Fitting a nanobody to a bacterial TNase-like protein

The site on this bacterial TNase-like domain-containing protein posed a problem of mixed chemistry. Its strands and loops set hydrophobic side chains among charged groups and glycines with exposed backbone, so a binder had to cover the nonpolar patches while compensating polar atoms for the water they lost. The structures and binding effects described here all came from a prediction model, and are plausible estimates rather than measurements.

Target sequence: MQTGVVEAVLDGETFRLNTGETVRLAEVDVPEVGSPAYAQAFEKLKQLVEGKAILYDQRTIDGYGQIVADVWVNSLYINNEMHRFISLL

Starting nanobody, numbered sequentially rather than by an antibody scheme: EVQLQESGGGLVQAGGSLRLSCAASGSISSFPNMGWYRQAPGKQREVVAVIWSGGNTAYVDSVKGRFTISRDNAKNTVYLQMNSLKPEDTAVYYCNVRLGPLRGGGEWGKGTLVTVSS

Computed backbone of the complex, before any changes:
Amino acid sequence: MQTGVVEAVLDGETFRLNTGETVRLAEVDVPEVGSPAYAQAFEKLKQLVEGKAILYDQRTIDGYGQIVADVWVNSLYINNEMHRFISLL
Amino acid sequence: EVQLQESGGGLVQAGGSLRLSCAASGSISSFPNMGWYRQAPGKQREVVAVIWSGGNTAYVDSVKGRFTISRDNAKNTVYLQMNSLKPEDTAVYYCNVRLGPLRGGGEWGKGTLVTVSS
Repeated sequence: MQTGVVEAVLDGETFRLNTGETVRLAEVDVPEVGSPAYAQAFEKLKQLVEGKAILYDQRTIDGYGQIVADVWVNSLYINNEMHRFISLL
Repeated sequence: EVQLQESGGGLVQAGGSLRLSCAASGSISSFPNMGWYRQAPGKQREVVAVIWSGGNTAYVDSVKGRFTISRDNAKNTVYLQMNSLKPEDTAVYYCNVRLGPLRGGGEWGKGTLVTVSS
């Protein structure tokens, strides 16, 4: 388990920590760019994580150097929250 | 535009060590991340280690505790110290830099061959 502070959300599955790391939520598939659902997923992830301290557990690193992880804010499992939110769009 | 040149590959016996270097043609201090990747014959290129602008690092599980990525901003160089080498580490090793925050704008070196004999 590692900790970090989210500096900026980049899209509905990806954010950057204030120490430079790019983290991508495991098992979350963002809607197609340009769709209304893409913008909704982006705004939802911002509400959940932007500016906050997180806990994360690395599953792997992808081919772009992004950490693919499970992510929590306090006791809230962000991956599942985003998966559920996107499934209802 | 950034050009990357890897060096330090070669033939080594299992249990041995090698240090790879990646010299960049420009300043590396501003890149979001830099990393080492490898491609074994018949396999897809895979990540080995990444270092971010803040100095934090991450490794694929198969190399944790054996490999160390580092950088020297004054020399515009990224290193991979490879200890306790195994035959399964045999691959062409590539240096990569990311120029943008997401998937775009990456540059690759030409690679350096590492062969680990048993």

Each variant was made from the best design so far, called the parent.

P101I/R103F, in CDR3, was predicted to weaken binding. Pro101 had rested on the target's Leu10, whereas isoleucine lay against Thr14 and Gln66, and the binder's neighbouring Leu102 lost its hold on target Leu10 and Thr14. Phenylalanine did not replace the arginine's contact with target Tyr64. The added hydrophobicity apparently rearranged the loop without seating it better.

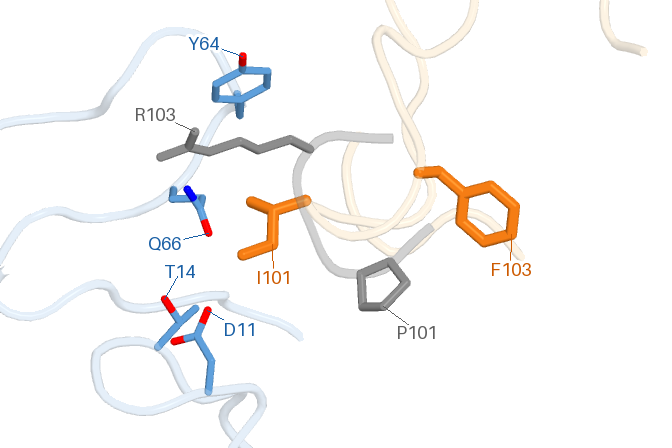
P101I/R103F near target Thr14, Tyr64 and Gln66, with the old binder laid onto the new pose, old side chains gray, new ones orange and target residues blue. Each close-up shows one of several predicted models, with close polar atoms joined by dashes; the text goes by what most predictions agree on, which may be fewer bonds.

V50L/N56D, in CDR2, was predicted to weaken binding greatly, and gave no reliable pose. Asn56 had hydrogen-bonded to the target's Glu21, so aspartate may have brought two negative charges together. The larger leucine near target Ile61 and Gly65 could also have contributed.

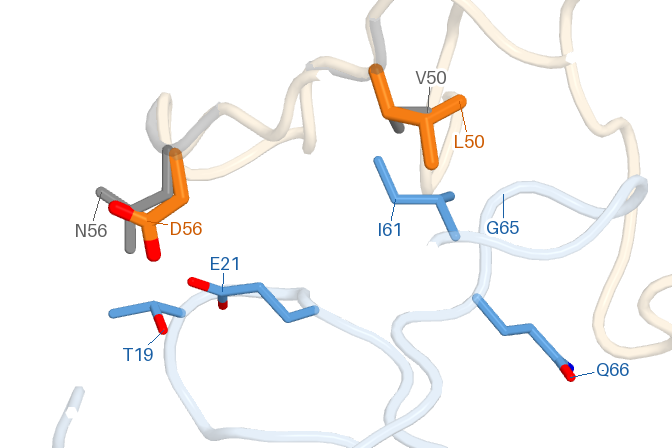
V50L/N56D laid onto the parent's pose, beside target Glu21, Ile61 and Gly65.

S53Y/P101I left predicted binding about the same. Ser53 in CDR2 had only grazed the target's Thr19 and Gly20; tyrosine lay against both and hydrogen-bonded to the backbone of Asn18. The binder's Ile101, meanwhile, lost the proline's contact with target Leu10. Gain and loss may have cancelled, and the parent was retained.

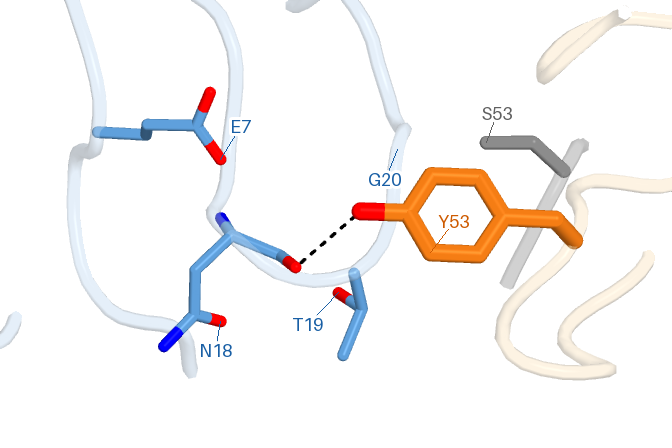
S53Y beside target Asn18, Thr19 and Gly20.

With N56R/R98I, predicted binding fell sharply. Arginine might seem a natural partner for the target's Glu21, but it is much longer than the asparagine that had bonded there. The binder also gave up Arg98, which had brushed target Tyr64. No dependable pose emerged to explain the loss.

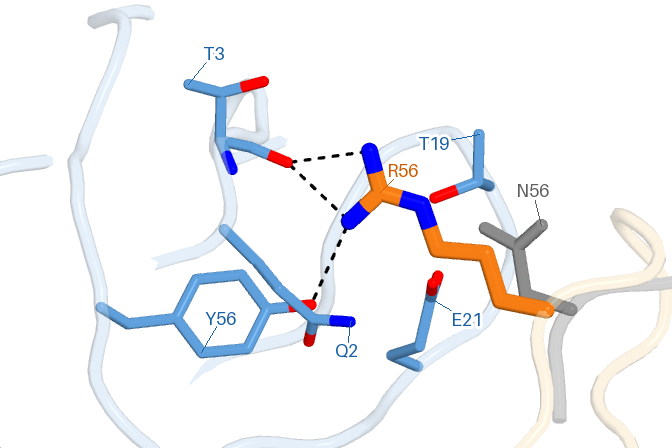
N56R with target Thr19, Glu21 and their neighbours.

G54S/L102G was likewise predicted to weaken binding severely, leaving the pose uncertain. Gly54 had made a backbone hydrogen bond with the target's Thr19, and the binder's Leu102 had covered target Leu10 and Thr14. Serine may have strained the CDR2 turn, while glycine removed a hydrophobic side chain from CDR3.

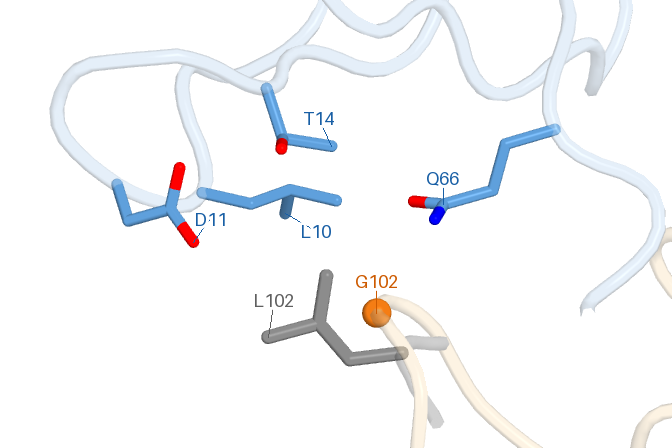
L102G opposite target Leu10 and Thr14.

P32Y/N33Q, in CDR1, was predicted to strengthen binding greatly. Proline had made no lasting contact, but tyrosine lay on the target's Gly20 and hydrogen-bonded to its backbone and to Thr22. Glutamine, one carbon longer than asparagine, turned a glancing approach to target Gly65 into packing and a backbone hydrogen bond. Both plausibly exploited the open main chain at a glycine. The binder's Gly54 lost its bond to target Thr19 and its Leu102 left target Thr14, but this variant became the parent.

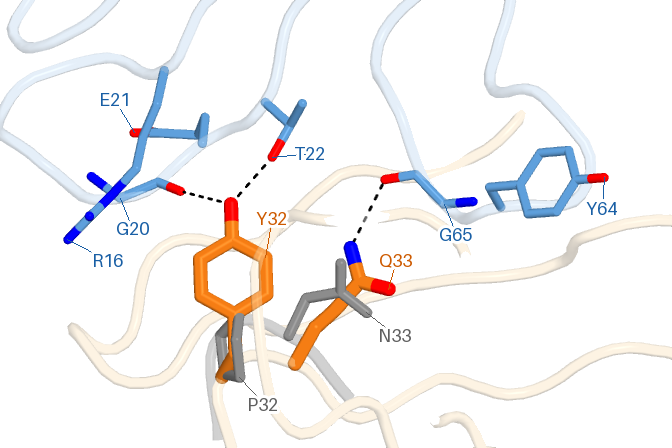
P32Y/N33Q facing target Gly20, Thr22, Tyr64 and Gly65.

Y32L/R98N brought a large predicted weakening, with no trustworthy pose. Leucine could not supply the tyrosine's hydrogen bonds or its flat ring, and asparagine was probably too short to replace Arg98, which in this parent lay against the target's Tyr64.

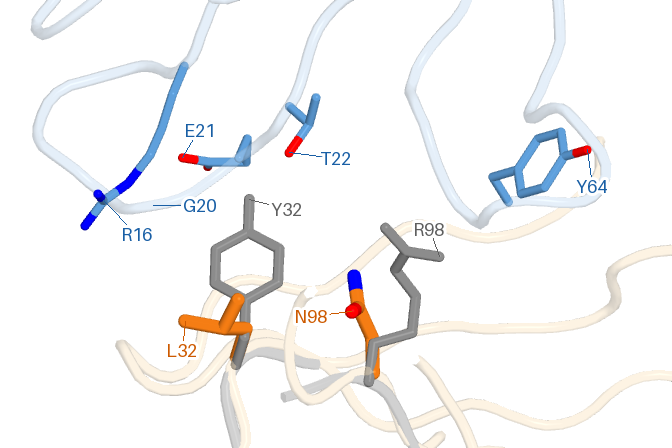
Y32L/R98N laid onto the parent's pose, near target Gly20, Thr22 and Tyr64.

Y32F/R103T made little difference to predicted binding and was not carried forward. Phenylalanine lost the hydrogen bonds but settled against the target's Arg16 and Thr22, suggesting that the ring mattered more than the hydroxyl. Threonine abandoned Arg103's contacts on the target: a salt bridge to Glu13, a hydrogen bond to Gln66 and packing on Tyr64. Relief of repulsion from target Arg24 may have offset those losses.

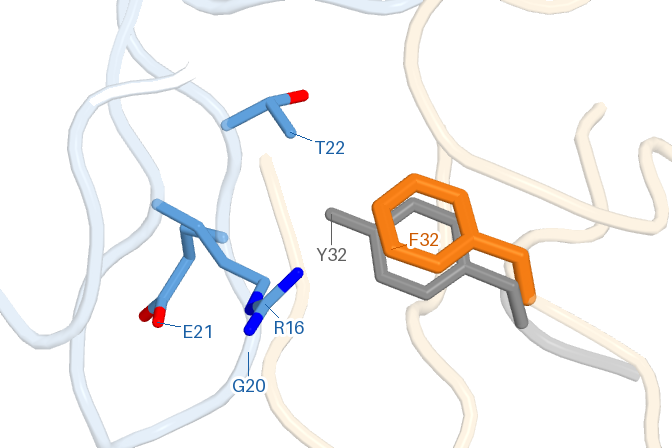
Y32F beside target Arg16, Gly20 and Thr22.

V50L/R98K was predicted to weaken binding. Lysine still lay on the target's Tyr64, and leucine pressed on Gly65, which valine had scarcely reached. The binder's Trp52 gained a backbone bond to target Gly20, but its Gln33, Tyr37 and Ala58 lost contacts with target Gly65, Gly63 and Ile61, respectively. Extra bulk at position 50 may have pushed those neighbours away.

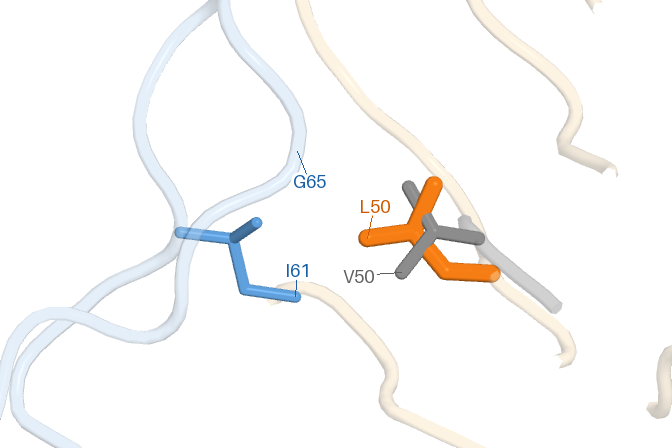
V50L next to target Ile61 and Gly65.

For R98Y/R103V, the prediction was much weaker binding and an unresolved pose. Both arginines had rested on the target's Tyr64, whose aromatic ring suits a long, positively charged side chain. Since threonine had been tolerated at binder position 103, suspicion fell more on position 98, though neither substitution was tested alone.

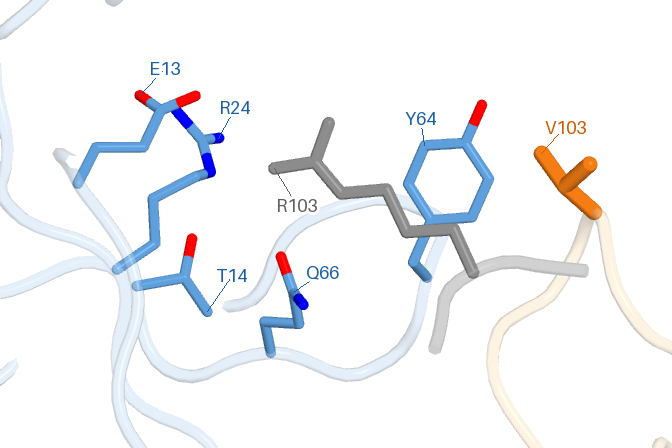
R103V laid onto the parent's pose, near target Glu13, Arg24, Tyr64 and Gln66.

N56W/Y59Q weakened predicted binding. Tryptophan spread over the target's Thr19 and Glu21 but lost the asparagine's hydrogen bond, while the binder's residue 59 kept its backbone bond to target Gln58. A bulky ring may have been a poor cover for the charged glutamate.

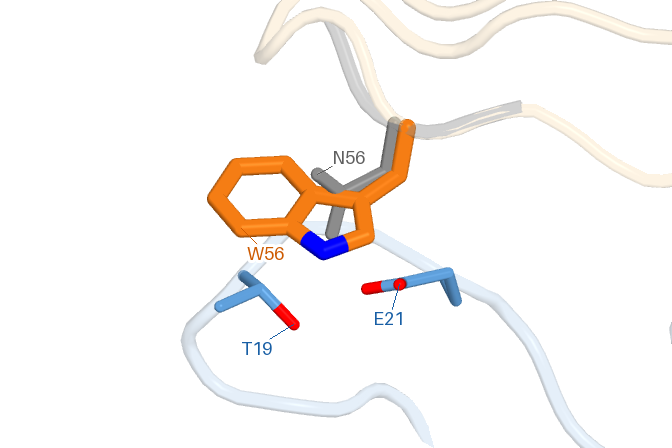
N56W beside target Thr19 and Glu21.

Q33W/W52G was predicted to weaken binding drastically, and no credible pose remained. Glycine removed the ring that had spanned the target's Gly20, Glu21 and Ile67. The new tryptophan probably also crowded the place where glutamine had bonded to target Gly65.

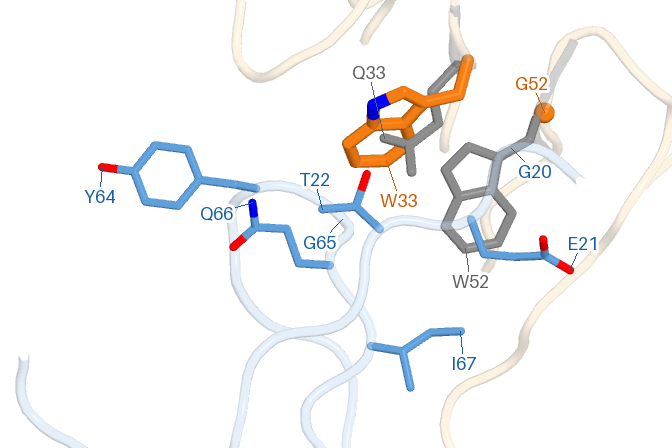
Q33W/W52G laid onto the parent's pose, near target Gly20, Glu21, Gly65 and Ile67.

Y32S/R98M also produced a large predicted loss of binding. Serine hardly reached the target's Gly20, and methionine only skimmed Tyr64. The binder's Gly54 regained its bond to target Thr19, and its Gln33 switched backbone partners from target Gly65 to Tyr64, but framework Tyr37 came away from target Gly63. Both target loops appeared less firmly held.

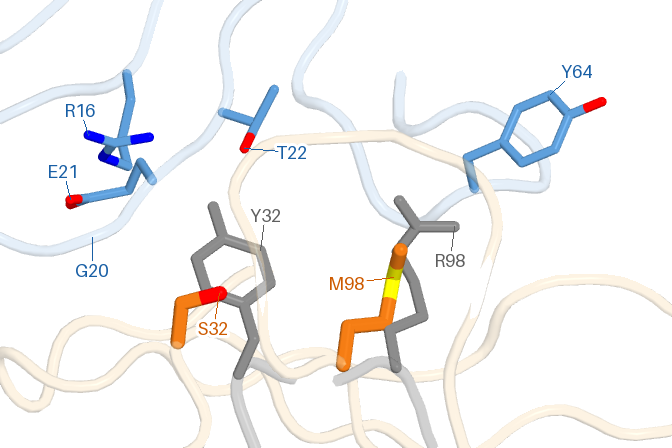
Y32S/R98M with target Gly20, Thr22 and Tyr64.

S53N/N56G/G105P was predicted to strengthen binding, and became the parent. Gly56 exchanged the asparagine's contacts with the target's Glu21 for a backbone-to-backbone hydrogen bond with Thr19, perhaps because glycine let CDR2 turn more freely. The binder's Tyr32 gained packing on target Arg16, its Gln33 moved from target Gly65 to the Tyr64 backbone, and its Tyr37 lost packing on target Gly63. Neither Asn53 nor Pro105 steadily touched the target, although either could have helped shape its loop.

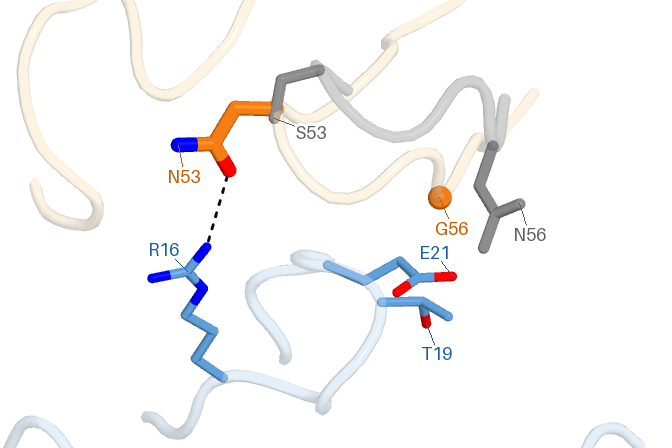
S53N/N56G near target Arg16, Thr19 and Glu21.

G54D/Y59N/R98Q was expected to bind far more weakly and yielded no clear pose. Glutamine removed the arginine from the target's Tyr64, and aspartate put a charge in the turn beside Thr19 and Gly20. The binder's Tyr59 had bonded through its backbone, so its contacts did not reveal what asparagine cost.

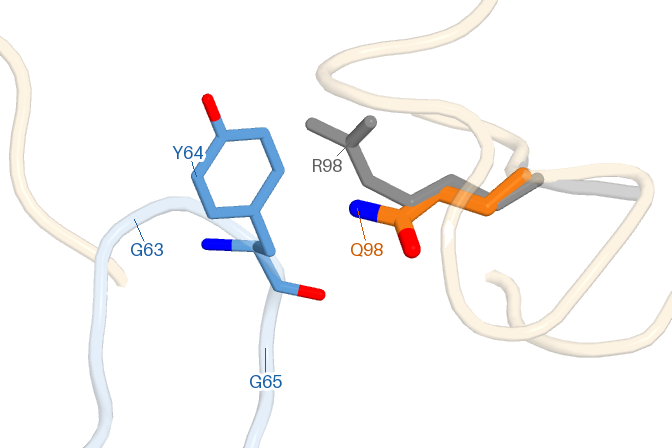
R98Q laid onto the parent's pose, beside target Gly63, Tyr64 and Gly65.

Y32K/Y59N was predicted to weaken binding greatly, and the pose shifted. Lysine left the tyrosine's place at the target's Arg16, Gly20 and Thr22 for Asp29, possibly repelled by the arginine. The binder's residue 59 lost its bond to target Gln58, and CDR3 lost contacts with target Leu10 and Tyr64.

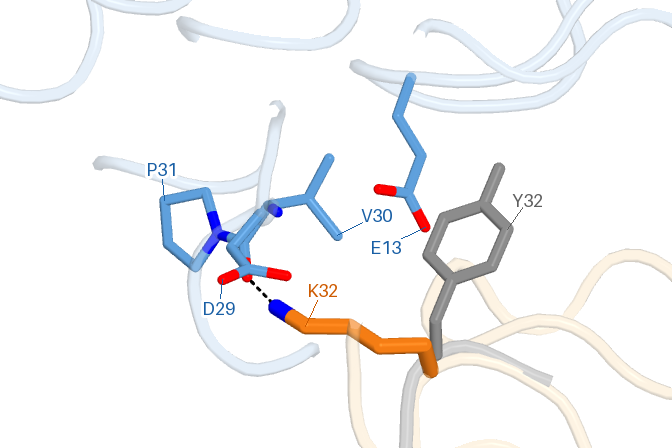
Y32K near target Glu13 and Asp29, with the old binder laid onto the new pose.

W52Y/L99Y strengthened predicted binding and was kept. Tyr52 preserved the packing on the target's Gly20 and Glu21, and traded contact with Ile67 for a hydrogen bond to the Gly65 backbone. The binder's Tyr37 regained packing on target Gly63 and its Arg103 moved clear of target Arg24, while its Tyr32 lost the bond to target Gly20. Tyr52 bridging both sides of the site was a plausible explanation, although Tyr99, with no stable target contact, may have helped indirectly.

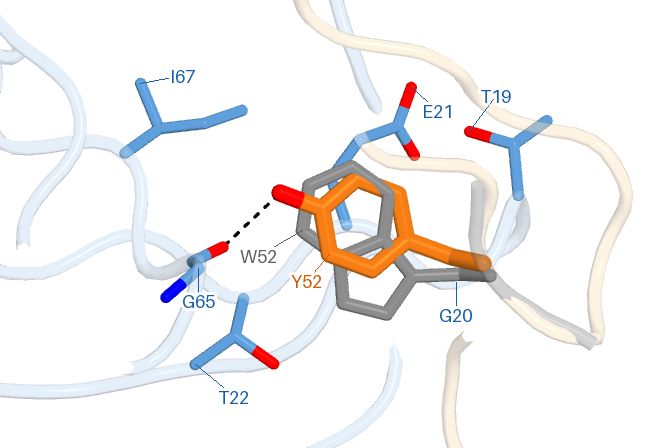
W52Y among target Gly20, Glu21, Gly65 and Ile67.

The best design overall carried P32Y/N33Q/W52Y/S53N/N56G/L99Y/G105P. It had a confidently modelled interface and was predicted to bind far more strongly than the starting nanobody.

Final sequence: EVQLQESGGGLVQAGGSLRLSCAASGSISSFYQMGWYRQAPGKQREVVAVIYNGGGTAYVDSVKGRFTISRDNAKNTVYLQMNSLKPEDTAVYYCNVRYGPLRGPGEWGKGTLVTVSS

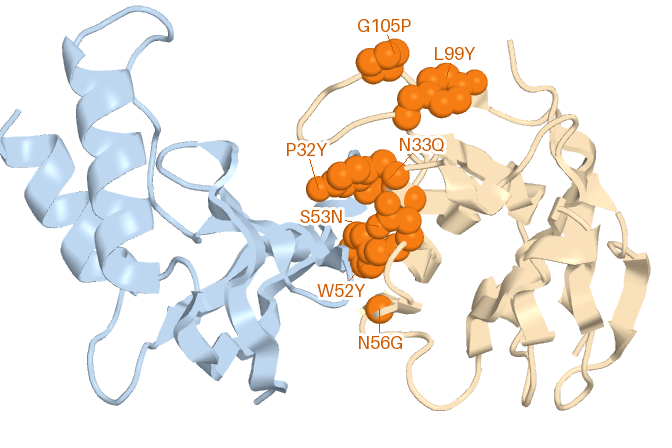
The final complex, with the target pale blue, the binder pale orange and side chains that differ from the start as orange spheres.

The predictions favored a binder that engaged this target's exposed backbone. That meant an aromatic ring at binder position 32 against target Arg16 and Thr22, glutamine at 33 and tyrosine at 52 bonding to the target's Tyr64 and Gly65 backbone, and a glycine-rich CDR2 turn beside target Thr19. Framework Tyr37, Val47, Ala58 and Tyr59 held the target's Gln58, Ile61, Gly63 and Ile67, while CDR3 placed Arg98 on target Tyr64 and Leu102 on target Leu10 and Thr14. Binder positions 53 and 103 appeared more forgiving.

The predictions disfavored nonaromatic residues at binder position 32, leucine at 50, charge or bulk at 56, glycine at 52 or 102, and every replacement tried for Gly54 or Arg98. Because substitutions always came in combination, each of these single-position preferences remained an inference.